The target is the recombination protein RecR from Orientia tsutsugamushi: MHKDSNIIDELIFSFAQLPGLGNRSARRIVLYLMQDKEVRIKNLNNQLTSVLNNIMECDYCGNLDIVSICNICKHSERDSSTIAVVESVADLWALERSKVFKGWYHVLGKTLSAVSGNDAVNSLKLPKLLNRIREYKVQEIILATNSTIDGQMTAFFVIDYLKDENLKISKLASGIPLGGELDYLDEGTLLAAFKARQSHDLL

The starting design is an 82-residue minibinder: MRVRVEGEDYEVLVHWHNGKVFLGIEQNGEVQLFLYDGERVVSPHAKDTPELRRLRQKLADAETDEEIREAAKEIIRWARSQ

Computed backbone of the complex, before any changes:
């Protein structure tokens, strides 16, 4: 730590590292918090601490929740015959906000470009997916990775891993913009993509 | 990894798993070629030919980053000639 650094500057720097924030926005946020520290800082700190102590990854799908089996996986009204494979929790939450998909999820958490060597199967949590497919007799896997080269290559890797299972494997329709993230799509666009989904054999 | 062939830049992803090689080649945000070892080619411009199989084997046998780059460049040159 340099002699010229202080705790205020360090906090501004920390906020500036967050997605969507720059130095100007981070400074405004920190100033706002300091103007009423006993309410604003203390409340934020308490909420951050609560999340830190309670947040965990769902044992089944990889979603983030405050319990070990997330809200989605424990609801009996979900269609257990279909799993949508997504790259991230943000994608899962986007699909949930749209309310167009009624099945279960599998969150990969990474793509192939972020995985080294022979650890891709475990890094993408594919054994958990396979166990779930077999235990619950899942009938369809829908690949909902991004349309980037990395996302498409990851989708093919998953297809190859599951090739010996008696499954229907499909991909969301190609109408999603190139490089688009599911997080930014509206409900109507997502519904159309699910309704028009294609068997991987046609790709 | 990025590679340059004949003045053009490409983004190349290569992954090995259980004796299979997965290759993705992209230029300007558009997928140019997907190769899946031995059984599947997904490309608008490539057919599964003896020449492409030889190039894939060269990539599968590559052990160093330089060997990987050269094998990928050969595949890109082949794809451009189609």
């Amino acid at each position: 730590m340099h002699k010229d650094s202080n705790i205020i500057d360090e906090l501004i720097f920390s906020f500036a590292q967050l997605p969507g924030l720059g130095n100007r926005s981070a400074r405004r946020i920190v100033l706002y918090l300091m103007q009423d520290k006993e309410v604003r800082i203390k409340n934020l700190n308490n909420q951050l601490t609560s999340v830190l102590n309670n947040i965990m990854e769902c044992d089944y799908c990889g979603n983030l929740d405050i319990v070990s089996i997330c809200n989605i996986c424990k609801h009996s009204e979900r269609d257990s015959s279909t799993i949508a494979v997504v790259e991230s929790v943000a994608d899962l939450w986007a699909l949930e906000r749209s309310k167009v998909f009624k099945g279960w999820y599998h969150v990969l958490g990474k793509t192939l470009s972020a995985v080294s060597g022979n650890d891709a199967v475990n890094s993408l949590k594919l054994p958990k997916l396979l166990n779930r497919i077999r235990e619950y007799k899942v009938q369809e896997i829908i690949l909902a990775t991004n349309s980037t080269i990395d996302g498409q290559m990851t989708a093919f890797f998953v297809i190859d891993y599951l090739k010996d299972e008696n499954l229907k494997i499909s991909k969301l329709a190609s109408g999603i913009p190139l490089g688009g993230e599911l997080d930014y799509l509206d409900e109507g666009t997502l519904l159309a993509a699910f309704k028009a989904r294609q068997s991987h054999d046609l790709l | 990894m990025r590679v340059r062939v004949e003045g053009e830049d490409y983004e190349v992803l290569v992954h090995w798993h259980n004796g299979k090689v997965f290759l993705g080649i992209e230029q300007n945000g558009e997928v140019q070629l997907f190769l899946y070892d031995g059984e599947r080619v997904v490309s608008p411009h490539a057919k599964d030919t003896p020449e492409l199989r030889r190039l894939r084997q060269k990539l599968a046998d590559a052990e160093t980053d330089e060997e990987i780059r050269e094998a990928a460049k050969e595949i890109i040159r082949w794809a451009r000639s189609q």

The site centres on a helical stretch of RecR bearing Ile149, Gln152, Met153, Phe156, Phe157 and Asp160, bordered by the segment from Leu112 to Val121 and by the C-terminal tail. Below, residues numbered above 100 are the target's, and the rest are the binder's. All structures and binding outcomes here are predicted, and none is measured. The starting design, which cannot be placed reliably on RecR, is the first incumbent.

Pro44Glu makes predicted binding much stronger. The binder now takes up a defined position, with Glu44, in a loop, just grazing the target's His200 and Asp201. So light a contact hardly explains the gain, and relief from proline's backbone constraint may matter more. This mutant becomes the incumbent.

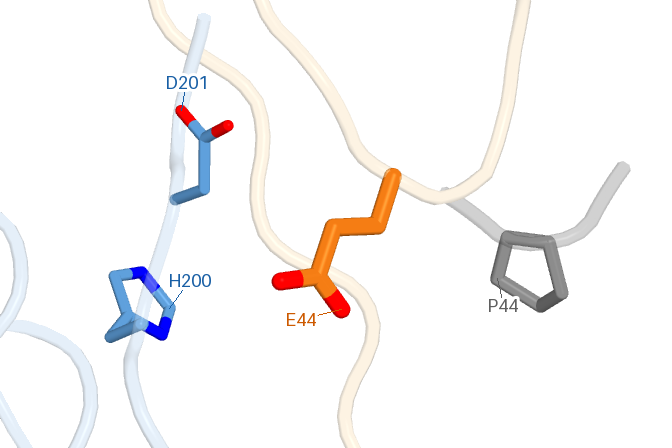
Pro44Glu beside target His200 and Asp201, with the old binder laid onto the new pose, the old side chain gray, the new one orange and target residues blue. The close-ups each come from a single predicted structure, whose polar contacts are dashed; the text counts only contacts that most of the models share.

The modelled grip of the Leu13Tyr, Gly29Phe and Val31Leu mutant loosens greatly. In the incumbent, the strand residues Leu13 and Val31 together cover target Ile149, Asp150, Gln152 and Met153, while Gly29, in a loop, brushes Leu178. The mutant has no dependable placement and is dropped. Three larger side chains may crowd the interface, though none can be blamed individually.

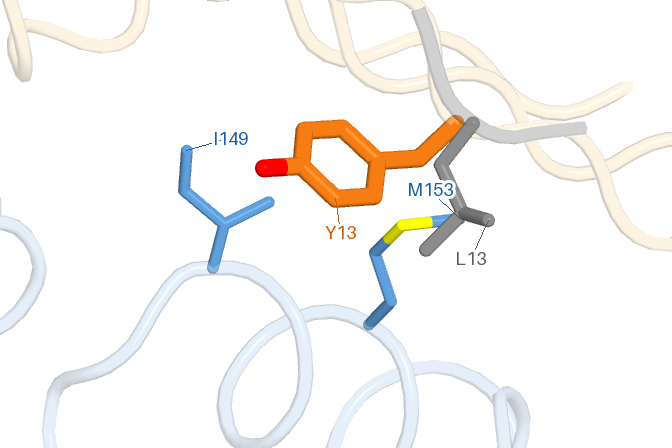
Leu13Tyr near target Ile149 and Met153, with the old binder laid onto the new pose.

For Phe22Lys, the predicted outcome is a large loss of affinity. From the binder's third strand, Phe22 rests against target Met153, Phe156, Phe157 and Asp160. With lysine there, no convincing complex forms, probably because a charged group replaces an aromatic ring on a mostly nonpolar patch. Phe22 stays.

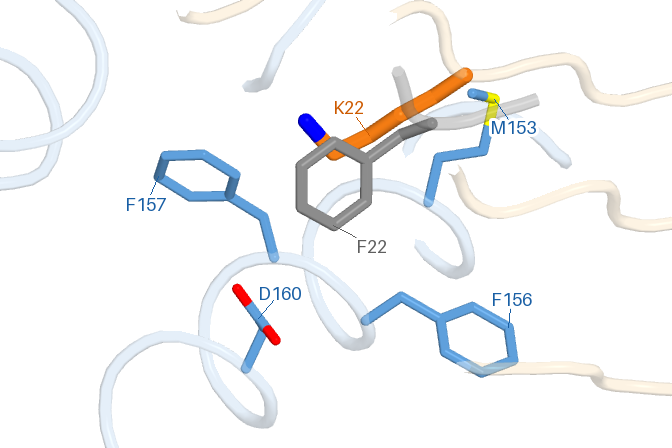
Phe22Lys with target Met153, Phe156, Phe157 and Asp160.

Together, His15Phe and Val31Ile make computed binding much weaker. On the second strand, Phe15 keeps histidine's contacts with target Leu112, Gly117 and Phe157 and adds Val115, Ser116 and Ala120, but Ile31 loses Ile149. Binder Phe22 also leaves Met153, Phe156 and Asp160, while Phe34 settles against Gln152, Met153 and Phe156. This rearrangement may cost more than the added packing returns, and the incumbent stands.

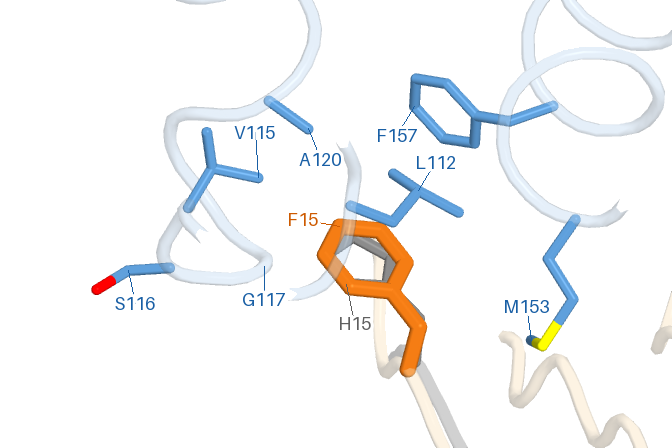
His15Phe with target Leu112, Val115, Ser116, Gly117, Ala120, Met153 and Phe157.

With Gly24Tyr and Glu26Ala, the predicted grip slackens sharply. Both lie on the third strand, where Gly24 skims target Ile149 and Met153 and Glu26 leans on Ile149. The mutant finds no settled position and is discarded. Tyrosine may be too bulky so near the helix, or the loss of glutamate's packing may be responsible.

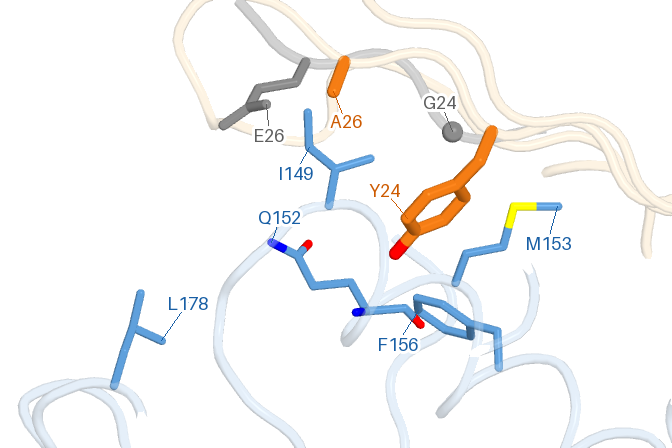
Gly24Tyr and Glu26Ala with target Ile149, Gln152, Met153, Phe156 and Leu178.

Val31Ile with Val42Ile brings a large predicted loss of affinity. Val31 lies against target Ile149 and Gln152, and Val42, in a loop, against Leu202. Each mutation adds only one carbon, yet the binder can no longer be placed with confidence. The contacts do not reveal why, and the incumbent is kept.

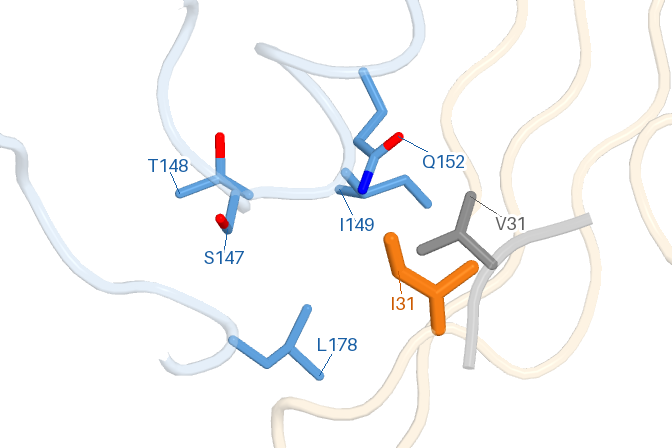
Val31Ile with target Ser147, Thr148, Ile149, Gln152 and Leu178.

Phe22Trp makes modelled binding far weaker. Phenylalanine's seat on target Met153, Phe156, Phe157 and Asp160 gives way to an ill-defined complex. Aromatic character alone seems insufficient, and the larger indole may fit poorly among its present neighbours. Phe22 is again retained.

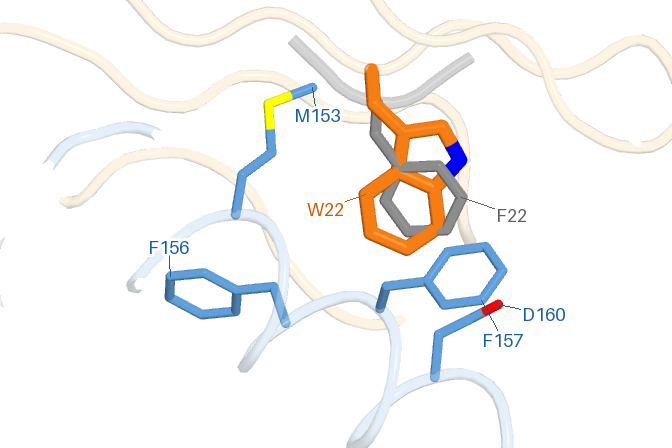
Phe22Trp with target Met153, Phe156, Phe157 and Asp160.

The predicted grip of the Leu13Met and His15Phe mutant tightens. Met13 keeps leucine's contacts with target Ile149, Asp150 and Met153 and extends to Leu112 and Ser113. Phe15 again adds Val115, Ser116 and Ala120, this time without dislodging binder Phe22, and Glu44 picks up Leu202. The flexible methionine and nonpolar ring plausibly help bridge the target's helix and the segment beside it, although their shares cannot be separated. This mutant becomes the incumbent.

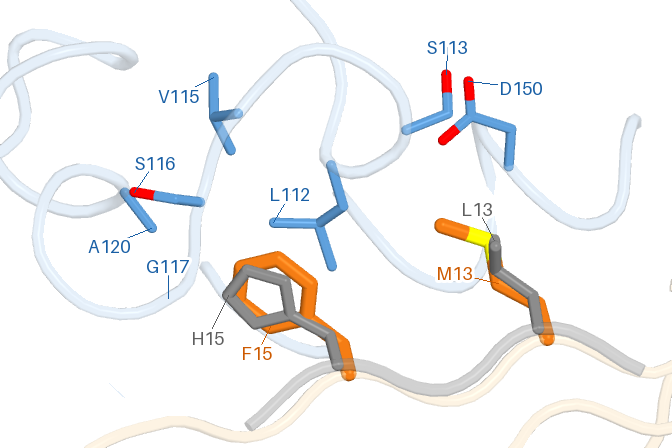
Leu13Met and His15Phe with target Leu112, Ser113, Val115, Ser116, Gly117, Ala120 and Asp150.

For Trp16Phe, Val42Ile and Ile75Val, the expected result is a loss of affinity. Position 16 only grazes target Gly117 with either ring, and position 75, in the second helix, makes no lasting contact. Position 42 trades Leu203 for Phe156 and Leu202. Binder Arg40 gains a hydrogen bond to the Leu202 backbone, and Asp37 forms a salt bridge with Lys163 but approaches the like-charged Asp160. Meanwhile Glu11 parts from Ile149, Phe22 from Met153 and Leu33 from Phe156. The new polar contacts may not repay the lost packing, and the mutations are dropped.

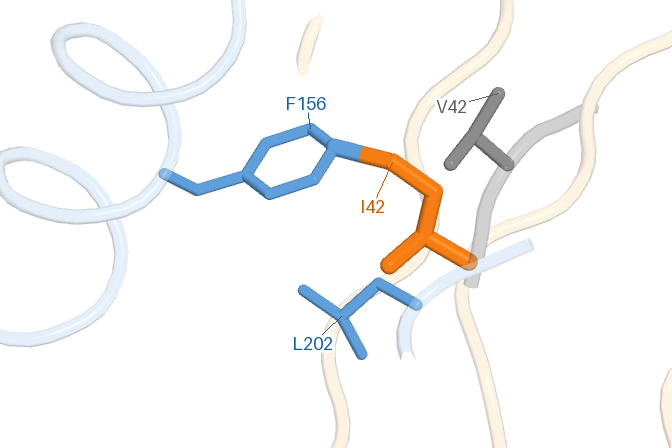
Val42Ile near target Phe156 and Leu202, with the old binder laid onto the new pose.

Val31Ile, Glu39Lys and Arg56Met make predicted binding stronger. Ile31 meets target Ile149 and Gln152 just as valine does, while positions 39, in a loop, and 56, in the first helix, have no persistent target contact before or after. Glu11 loses its packing on Ile149, and Glu44 on Leu202, so the contacts leave the gain unexplained. Val31Ile also appears in two much poorer mutants, a caution against judging one mutation by its group. All three pass into the new incumbent.

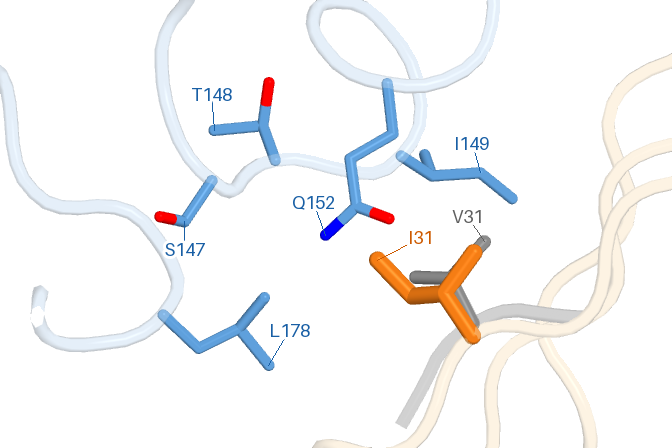
Val31Ile with target Ser147, Thr148, Ile149, Gln152 and Leu178.

With Glu44Lys and Asp61Glu, the computed grip neither tightens nor loosens appreciably. In the incumbent, Glu44 forms a salt bridge with target Lys171 and a hydrogen bond with His200. Lys44 gives up both, but still lies against His200 and adds packing and a backbone hydrogen bond with Leu203. Position 61, in the first helix, stays out of the interface. The loop apparently accommodates either charge by changing partners, and the incumbent remains.

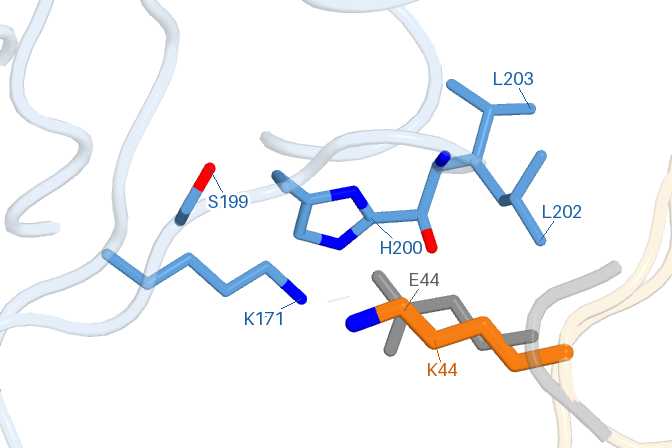
Glu44Lys with target Lys171, Ser199, His200, Leu202 and Leu203.

For Gly24Ala with Ala79Leu, the prediction is essentially unchanged affinity. Alanine's methyl group turns glancing contacts with target Ile149 and Met153 into real packing, while position 79, in the second helix, does not engage RecR. Binder Ile31 gains Thr148 and Leu178 and Val42 gains Leu202, but Leu33 loses Met153. Position 24 seems to have room for a small side chain, though neither mutation is carried forward.

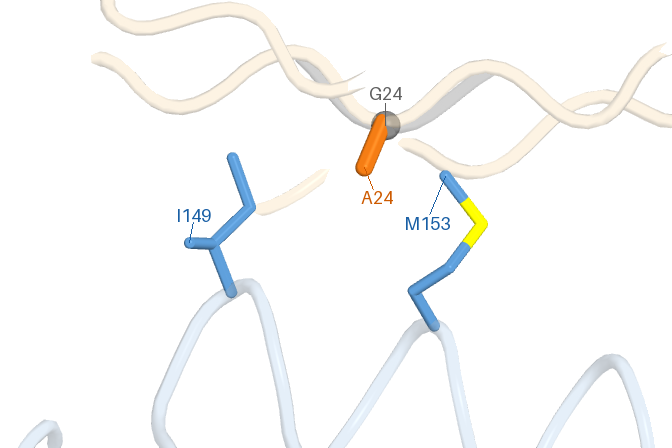
Gly24Ala with target Ile149 and Met153.

Trp16Thr leaves predicted binding about the same. Threonine, like tryptophan, merely brushes target Gly117, which suggests that the large ring contributes little to recognition. Added contacts of Glu11 with Ile149, Ile31 with Thr148 and Val42 with Leu202 bring no evident advantage, and the incumbent holds.

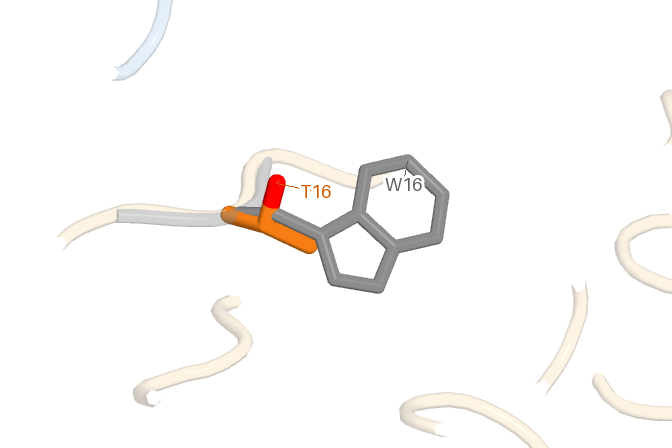
Trp16Thr, with no target residue near enough to be drawn.

The modelled grip of the Phe15His, Phe22Trp and Lys47Pro mutant loosens slightly. His15 retains target Leu112 and Phe157 but releases Val115, Ser116, Gly117 and Ala120. Trp22 here keeps all of phenylalanine's partners, so tryptophan can be accommodated in some settings, and loop position 47 makes no steady contact. New packing of binder His17 on Asn118 and Val121, and of Glu26 on Ile149, may partly offset the losses. The mutant is set aside.

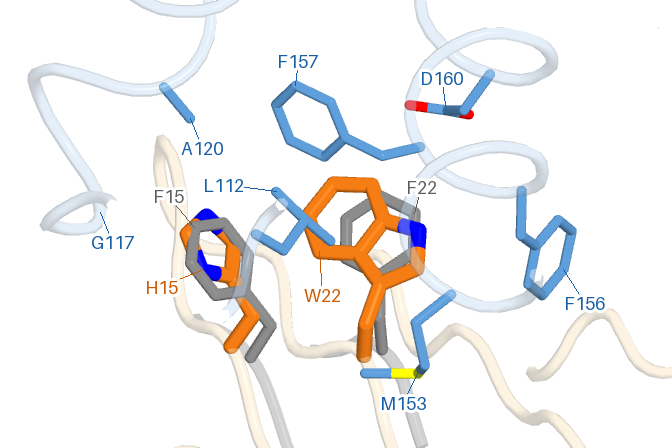
Phe15His and Phe22Trp with target Leu112, Gly117, Ala120, Met153, Phe156, Phe157 and Asp160.

The best design carries Leu13Met, His15Phe, Val31Ile, Glu39Lys, Pro44Glu and Arg56Met, and is predicted to bind far better than the start, through a well-defined interface: MRVRVEGEDYEVMVFWHNGKVFLGIEQNGEIQLFLYDGKRVVSEHAKDTPELRRLMQKLADAETDEEIREAAKEIIRWARSQ

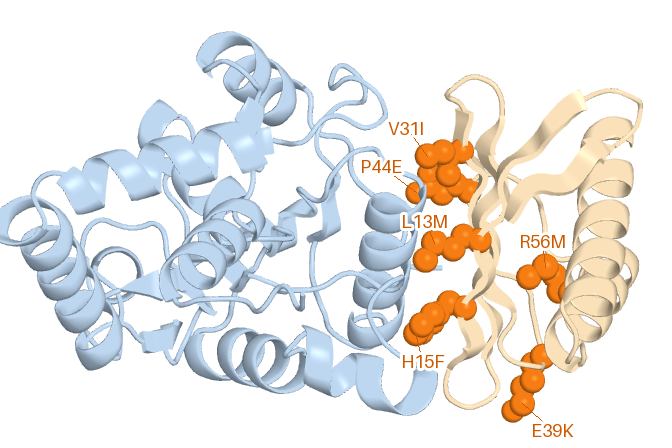
The final complex, with the target pale blue, the binder pale orange and side chains that differ from the start as orange spheres.

Against RecR, the predictions favour a sheet that lays nonpolar side chains along the target helix. Binder Phe22 covers Met153, Phe156 and Phe157, supported by the aliphatic Ile31, Leu33 and Leu35. Methionine at 13 and phenylalanine at 15, as a pair, extend this surface over the segment from Leu112 to Ala120. Polar residues line the rim: His17 hydrogen-bonds to the Gly117 backbone, Lys20 pairs with Asp160, and position 44 meets the target's tail, where glutamate or lysine appears to serve.

The predictions disfavour proline at 44, lysine at 22 and, as a lone change, tryptophan at 22. They also count against combinations that put bulky rings at 13, 24 or 29, or that win new contacts while drawing Phe22 off its patch of the helix.